Side-chain substitutions in a minibinder against an Anaerolineae response regulator

The starting design is a helical minibinder of 93 residues, modelled with its second and third helices lying against a two-component system response regulator from Anaerolineae. All structures and binding effects described here come from computation and await experimental testing.

Target sequence: MVHDMAPVKPISVLYIEDNFINVRLVRRMLRQTTYEVAWAESVQAGIDAALDEHPDIFILDMHIPEVSGYDALKLIKEDDALKRIPVIVLTADPSEILREKCVALGVDDYQFKPVSRQRLLQSLNQISKKRA

Starting binder sequence: PRRYEREDEALEELIRFLDRLDDDEDDYERFFRRLGEVLEDDDIDDDDLEMMAELIYDLYKMIYSKNKRKERRKFRRKLRRFLERRRRRRRRR

Binder helix 2 and the following loop run along the target's Ile21, Arg24, Leu25 and Arg28. Helix 3 shares that surface and reaches the target's Met29 and the loops bearing Asn19, Ala92, Lys113 and Pro114. Substitutions are always in the binder, and each variant is compared with the parent sequence, the best design up to that point.

1. The first variant combines F32L, L39V, E40D and E50D. Binder Phe32 rests on target Ile21, Leu39 contacts Arg24, Leu25 and Arg28, Glu40 pairs with Arg24, and Glu50 grazes Ser116 and Arg117. Taken as a whole, the variant may well bind far less tightly than the parent sequence, by prediction. Leu32 and Asp40 keep their partners and Asp50 hydrogen-bonds to the target's Arg117 backbone, but Val39 hardly reaches the target and binder Ala53 leaves Leu25. Lost packing is a plausible cause, though no substitution is isolated.

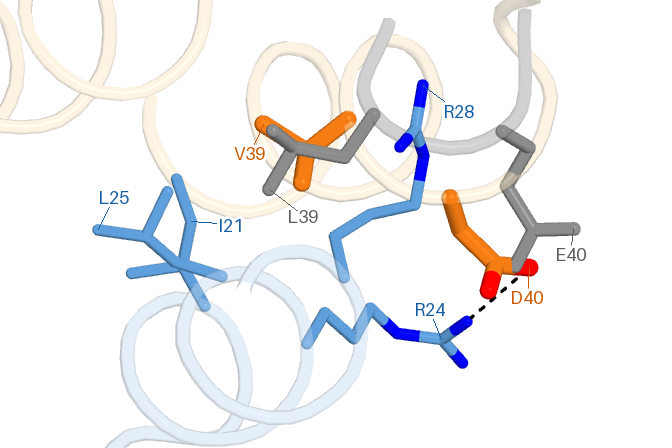
L39V and E40D beside target Ile21, Arg24, Leu25 and Arg28, with old side chains gray, new ones orange and target residues blue. In every panel, a dashed line is a polar contact in that particular model; the description keeps to bonds found in a majority of the models.

2. F32T, R33T, I44Y and A53L replace binder residues that respectively contact target Ile21, brush Arg24, lean on Arg28 and sit against Leu25. If these substitutions are made, the binder is predicted to bind much worse. No reliable bound arrangement emerges, so the contacts cannot say why.

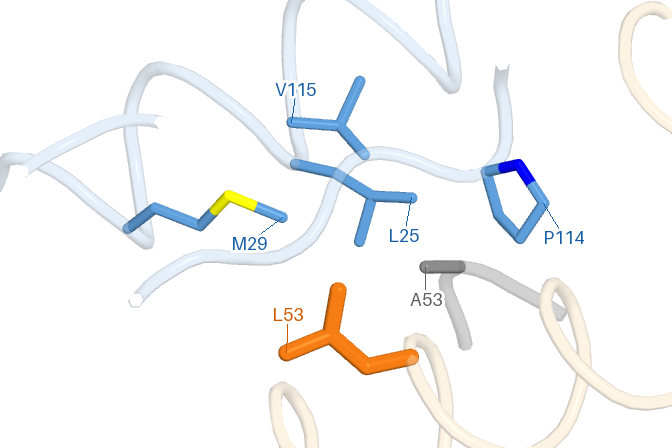
A53L with target Leu25, Met29, Pro114 and Val115.

3. F32L alone exchanges the helix 2 ring that covers target Ile21 for a branched aliphatic group. Against the target, it makes for an essentially unchanged binder in the prediction, and is not retained. Leu32 touches target Phe20 and Ile21, and binder Arg33 also meets Phe20, while binder Leu35 loses Ile21 and Tyr60 its hydrogen bond to Asn22. Nonpolar contact here apparently does not require a ring.

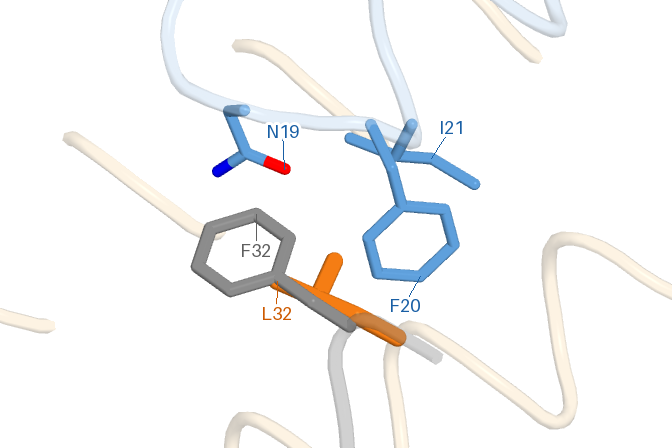
F32L with target Asn19, Phe20 and Ile21.

4. I44L, E50I, A53F and Y60G come together. Binder Ile44 lies against target Arg28, Glu50 skims Ser116 and Arg117, Ala53 meets Leu25, and Tyr60 hydrogen-bonds to Asn19 and Asn22. Introduce this set and the result is a steep decline in predicted binding. The complex cannot be modelled with confidence. Crowding at position 53 and removal of the tyrosine's hydrogen bonds are both possible causes.

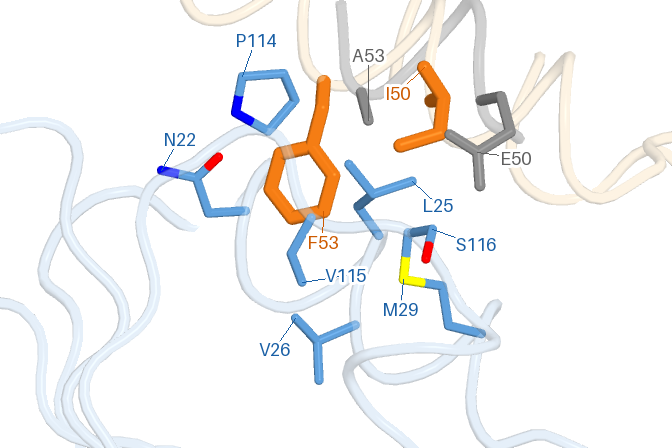
A53F and E50I among target residues including Leu25, Met29, Pro114 and Ser116.

5. A53P alters the small helix 3 residue facing target Leu25. With this substitution, computed affinity will probably decrease sharply. The binder finds no dependable placement. Proline lacks the amide hydrogen needed for helical hydrogen bonding, so it may distort the helix that presents much of the interface.

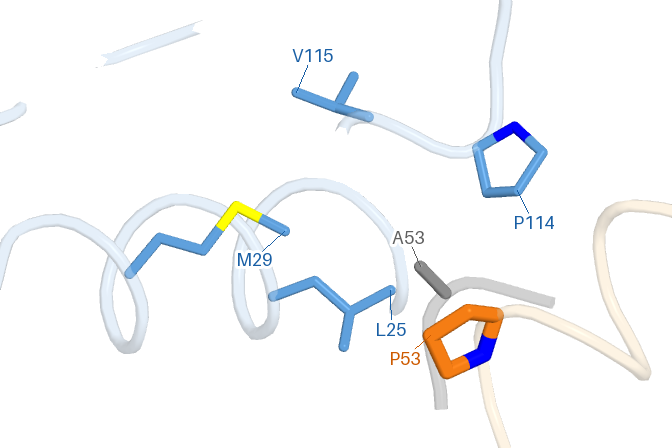
A53P with target Leu25, Met29, Pro114 and Val115.

6. E37D shortens an acidic helix 2 side chain that only brushes target Arg24. Predicted affinity following E37D turns out higher, and this variant becomes the parent sequence. Asp37 forms a salt bridge with Arg24, which also gains a backbone hydrogen bond from binder Arg33. Since the charge is unchanged, the benefit probably lies in how the shorter side chain positions its carboxylate.

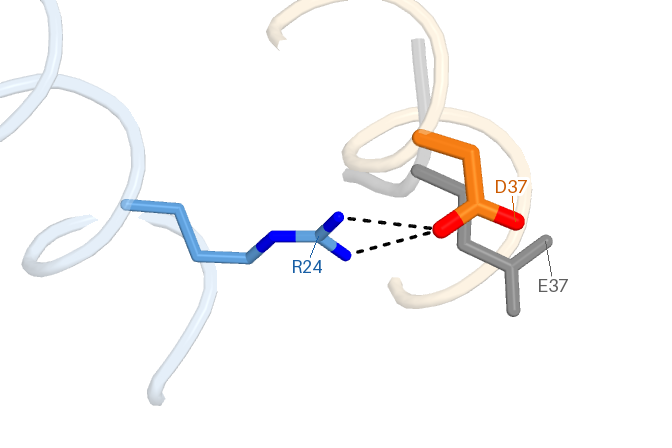
E37D with target Arg24.

7. E40D applies the same shortening to the binder glutamate paired with target Arg24. Taken alone, the variant is expected to bind about as tightly as the parent sequence, which is kept. Asp40 preserves the salt bridge, suggesting that a flexible arginine can accommodate either length. With F32L also neutral alone, suspicion in variant 1 shifts to L39V, E50D or the combination.

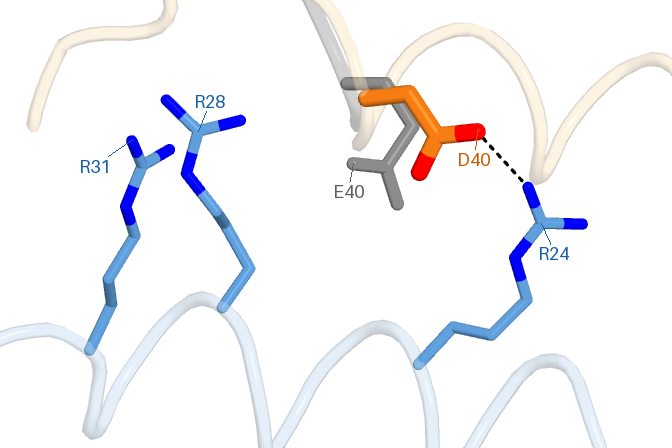
E40D with target Arg24, Arg28 and Arg31.

8. L39M, L49V, A53L and I56L reshape the nonpolar middle of the interface. Binder Leu39 contacts target Arg24, Leu25 and Arg28, Leu49 covers Arg28 and Met29, Ala53 faces Leu25, and Ile56 spans Ile21 and Leu25. If all are made, modelled binding is far worse. No trustworthy complex results. Every replacement is hydrophobic, which suggests that shape matters here as well.

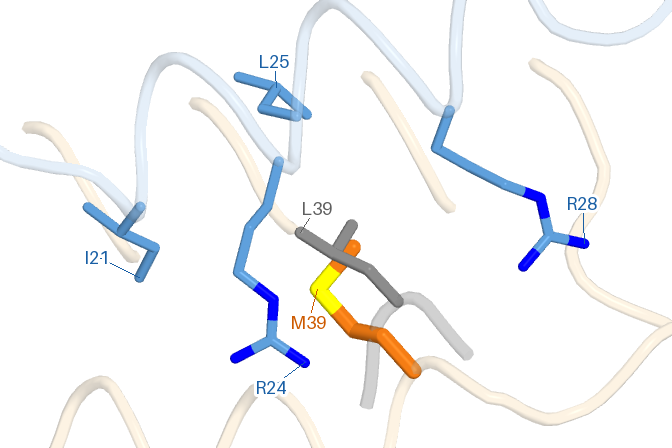
L39M, overlaid on the parent pose, with target Ile21, Arg24, Leu25 and Arg28.

9. F32W, L39Y, I44A and Y57K alter the binder's contacts with, respectively, target Ile21; Arg24, Leu25 and Arg28; Arg28 again; and Ala92, Lys113 and Pro114. Against the target, they make for a much poorer predicted binder. Its position is too uncertain to identify a cause, although Y57K puts a positive charge where a ring lay against a target lysine.

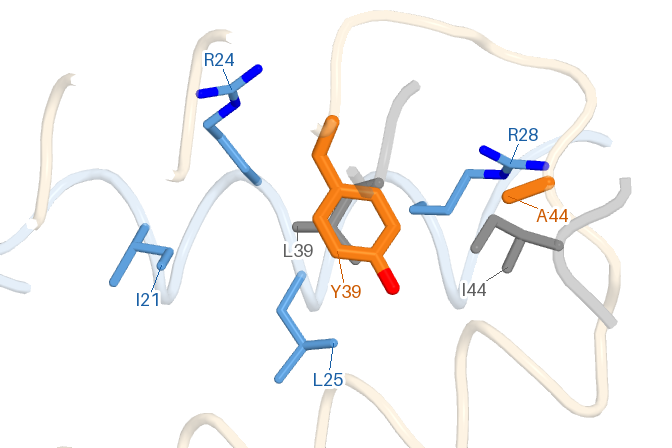
L39Y and I44A, overlaid on the parent pose, with target Ile21, Arg24, Leu25 and Arg28.

10. I44D places an acid in the binder loop where isoleucine leans on target Arg28. Introduce it and what follows is a large fall in computed binding. Asp44 does form a salt bridge with Arg28, and binder Met52 and Tyr64 reach target Leu25 and His63. However, binder Leu39 loses its packing against Arg24 and Leu25, and Arg33 its bond to Arg24. An ion pair seems a poor exchange for that nonpolar fit.

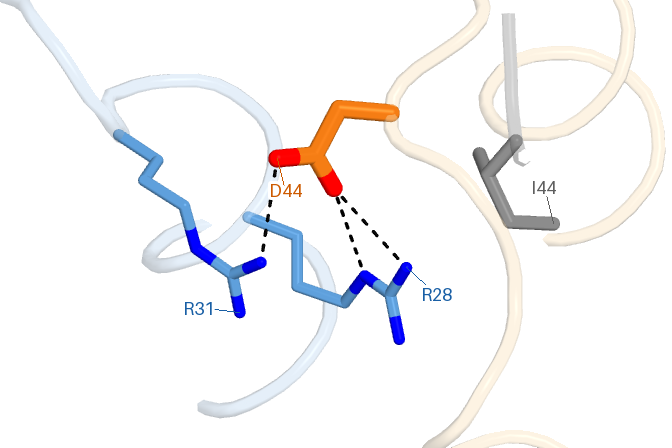
I44D with target Arg28 and Arg31.

11. F32Y, L35K, D46A and E54A are applied together. Binder Phe32 and Leu35 both touch target Ile21, Asp46 lightly contacts Arg117, and Glu54 lies against Pro114. In this event, predicted affinity will probably drop steeply. No well-defined complex is obtained. Adding a lysine and removing acids may suit this arginine-rich site poorly, but the individual effects are unresolved.

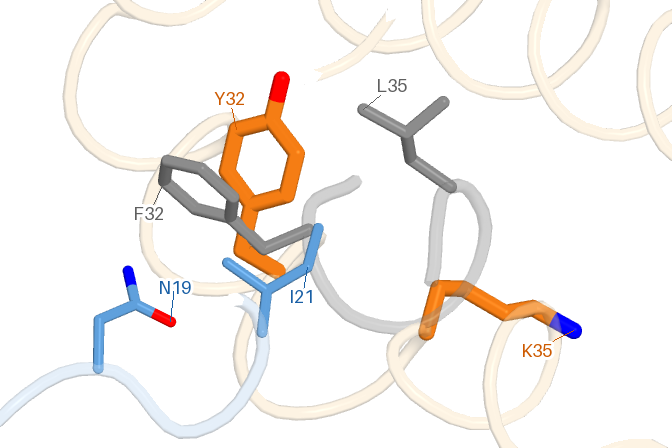
F32Y and L35K, overlaid on the parent pose, with target Asn19 and Ile21.

12. L39F enlarges the helix 2 leucine that contacts target Arg24 and Leu25 and makes a backbone hydrogen bond with Arg28. Modelled affinity following L39F turns out much lower. Phe39 contacts target Ile21 instead, binder Asp42 picks up a backbone hydrogen bond with Arg28, and Arg33 loses its bond to Arg24. The ring apparently cannot occupy the leucine's niche. Given the poor reach of Val39 earlier, the position seems selective for size and shape.

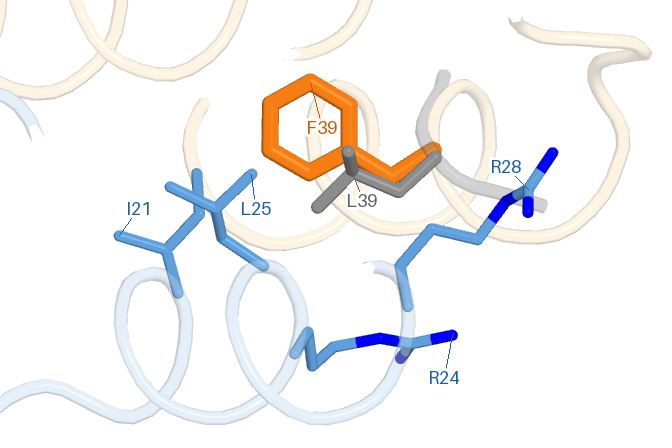
L39F with target Ile21, Arg24, Leu25 and Arg28.

13. This variant carries E40Q, D42T, L49I and E50Q. Binder Glu40 pairs with target Arg24, Asp42 grazes Arg28, Leu49 covers Arg28 and Met29, and Glu50 has no persistent partner. Taken together, these are expected to leave it binding far less tightly than the parent sequence. Gln50 hydrogen-bonds to the target backbone at Val115 and Arg117, Ile49 trades Met29 for Leu25, and Thr42 disengages. Target Arg24 loses its salt bridges and its bond to binder Arg33, while binder Ile44 leaves Arg28. Weaker engagement of these arginines may explain the decline.

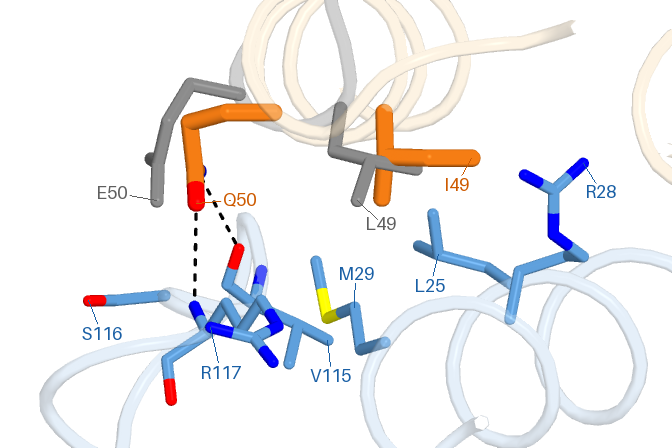
L49I and E50Q with target Leu25, Arg28, Met29, Val115, Ser116 and Arg117.

14. F32M substitutes a flexible chain for the binder ring on target Ile21. If it is made, the binder is predicted to bind about equally well, and the parent sequence stands. Met32 touches target Phe20 and Ile21, while binder Arg33 exchanges its bond to Arg24 for contact with Phe20. As with leucine, comparable nonpolar coverage seems sufficient.

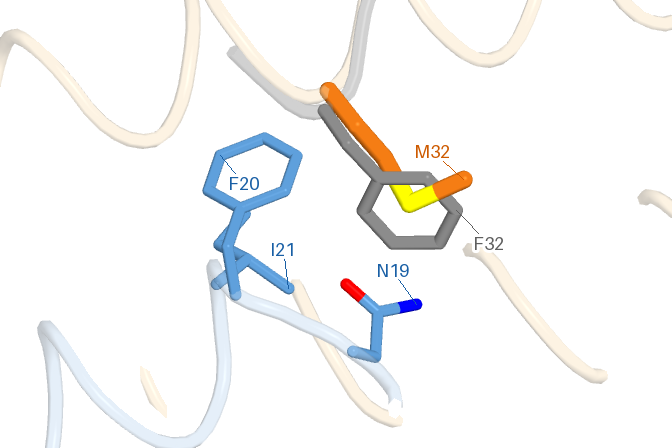
F32M with target Asn19, Phe20 and Ile21.

15. G36Y adds a ring to the helix 2 glycine whose backbone hydrogen-bonds to target Arg24. Against the target, this makes for a far worse binder in the model. Tyr36 lies against target Phe20 and Arg24, but that arginine loses its backbone bonds with the binder, its salt bridge to Asp37 and its packing with Leu39. Glycine probably leaves the room Arg24 needs to approach the helix.

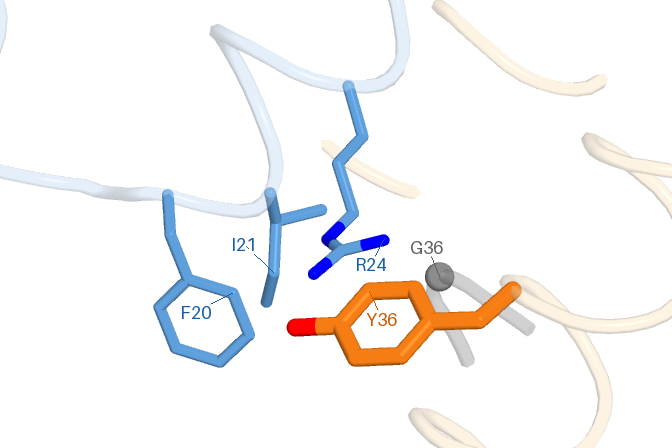
G36Y with target Phe20, Ile21 and Arg24.

16. F32Y, D41N, E50N and R80I are combined. Binder Phe32 covers target Ile21 and the Asp41 backbone hydrogen-bonds to Arg28, while Glu50 and Arg80, the latter in helix 4, have no lasting partners. Introduce them and predicted binding improves, so all are carried forward. Tyr32 keeps Ile21 and hydrogen-bonds to target Asn19. Asn50 rests against Ser116 and hydrogen-bonds to Gln118 and the Arg117 backbone. Asn41 preserves the bond to Arg28, Ile80 makes no stable contact, and binder Tyr60 gains Ala92. Binder Arg33 and Asp37 lose their links to Arg24, and Leu35 leaves Ile21. The new polar contacts plausibly outweigh these losses, but no single substitution can be credited.

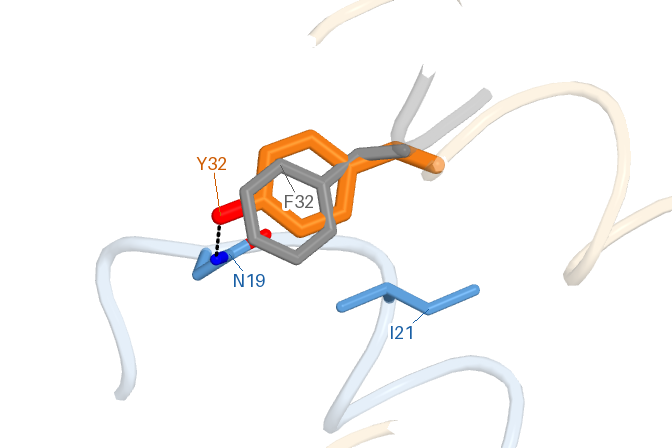
F32Y with target Asn19 and Ile21.

The best design overall is this last variant, carrying F32Y, E37D, D41N, E50N and R80I. Its interface is modelled with confidence, and it is predicted to bind far better than the starting design.

Final binder sequence: PRRYEREDEALEELIRFLDRLDDDEDDYERFYRRLGDVLENDDIDDDDLNMMAELIYDLYKMIYSKNKRKERRKFRRKLIRFLERRRRRRRRR

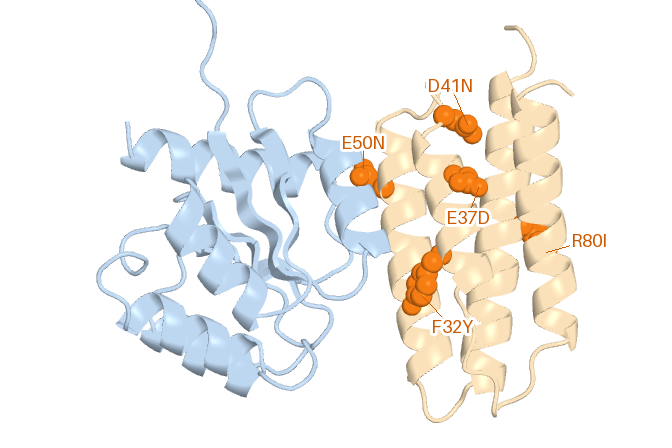
The final complex, with the target pale blue, the binder pale orange and side chains that differ from the start as orange spheres.

The predictions favor a closely fitted nonpolar centre, with binder Leu39, Leu49, Ala53 and Ile56 covering target Ile21, Leu25, Met29 and the stem of Arg28. Beside it, binder Tyr57 lies against target Ala92, Lys113 and Pro114, supported by Glu54 and Tyr60, although these were never varied singly. Target Arg24 appears to want space at binder position 36 and an acid of either length at 40. Aspartate is favored over glutamate at 37, though its salt bridge does not persist in the final model.

At the edges, binder position 32 accepts phenylalanine, leucine or methionine over target Ile21. The best design uses tyrosine there to bond with Asn19, along with Asn50 and Asp46 to engage the target's Ser116 to Gln118 stretch. The predictions disfavor a bulky ring at binder position 36 or 39, proline at 53, aspartate in place of Ile44, and simultaneous reshaping of the central side chains. A new salt bridge or hydrogen bond is not expected to help if it costs the packing around target Arg24 and Leu25.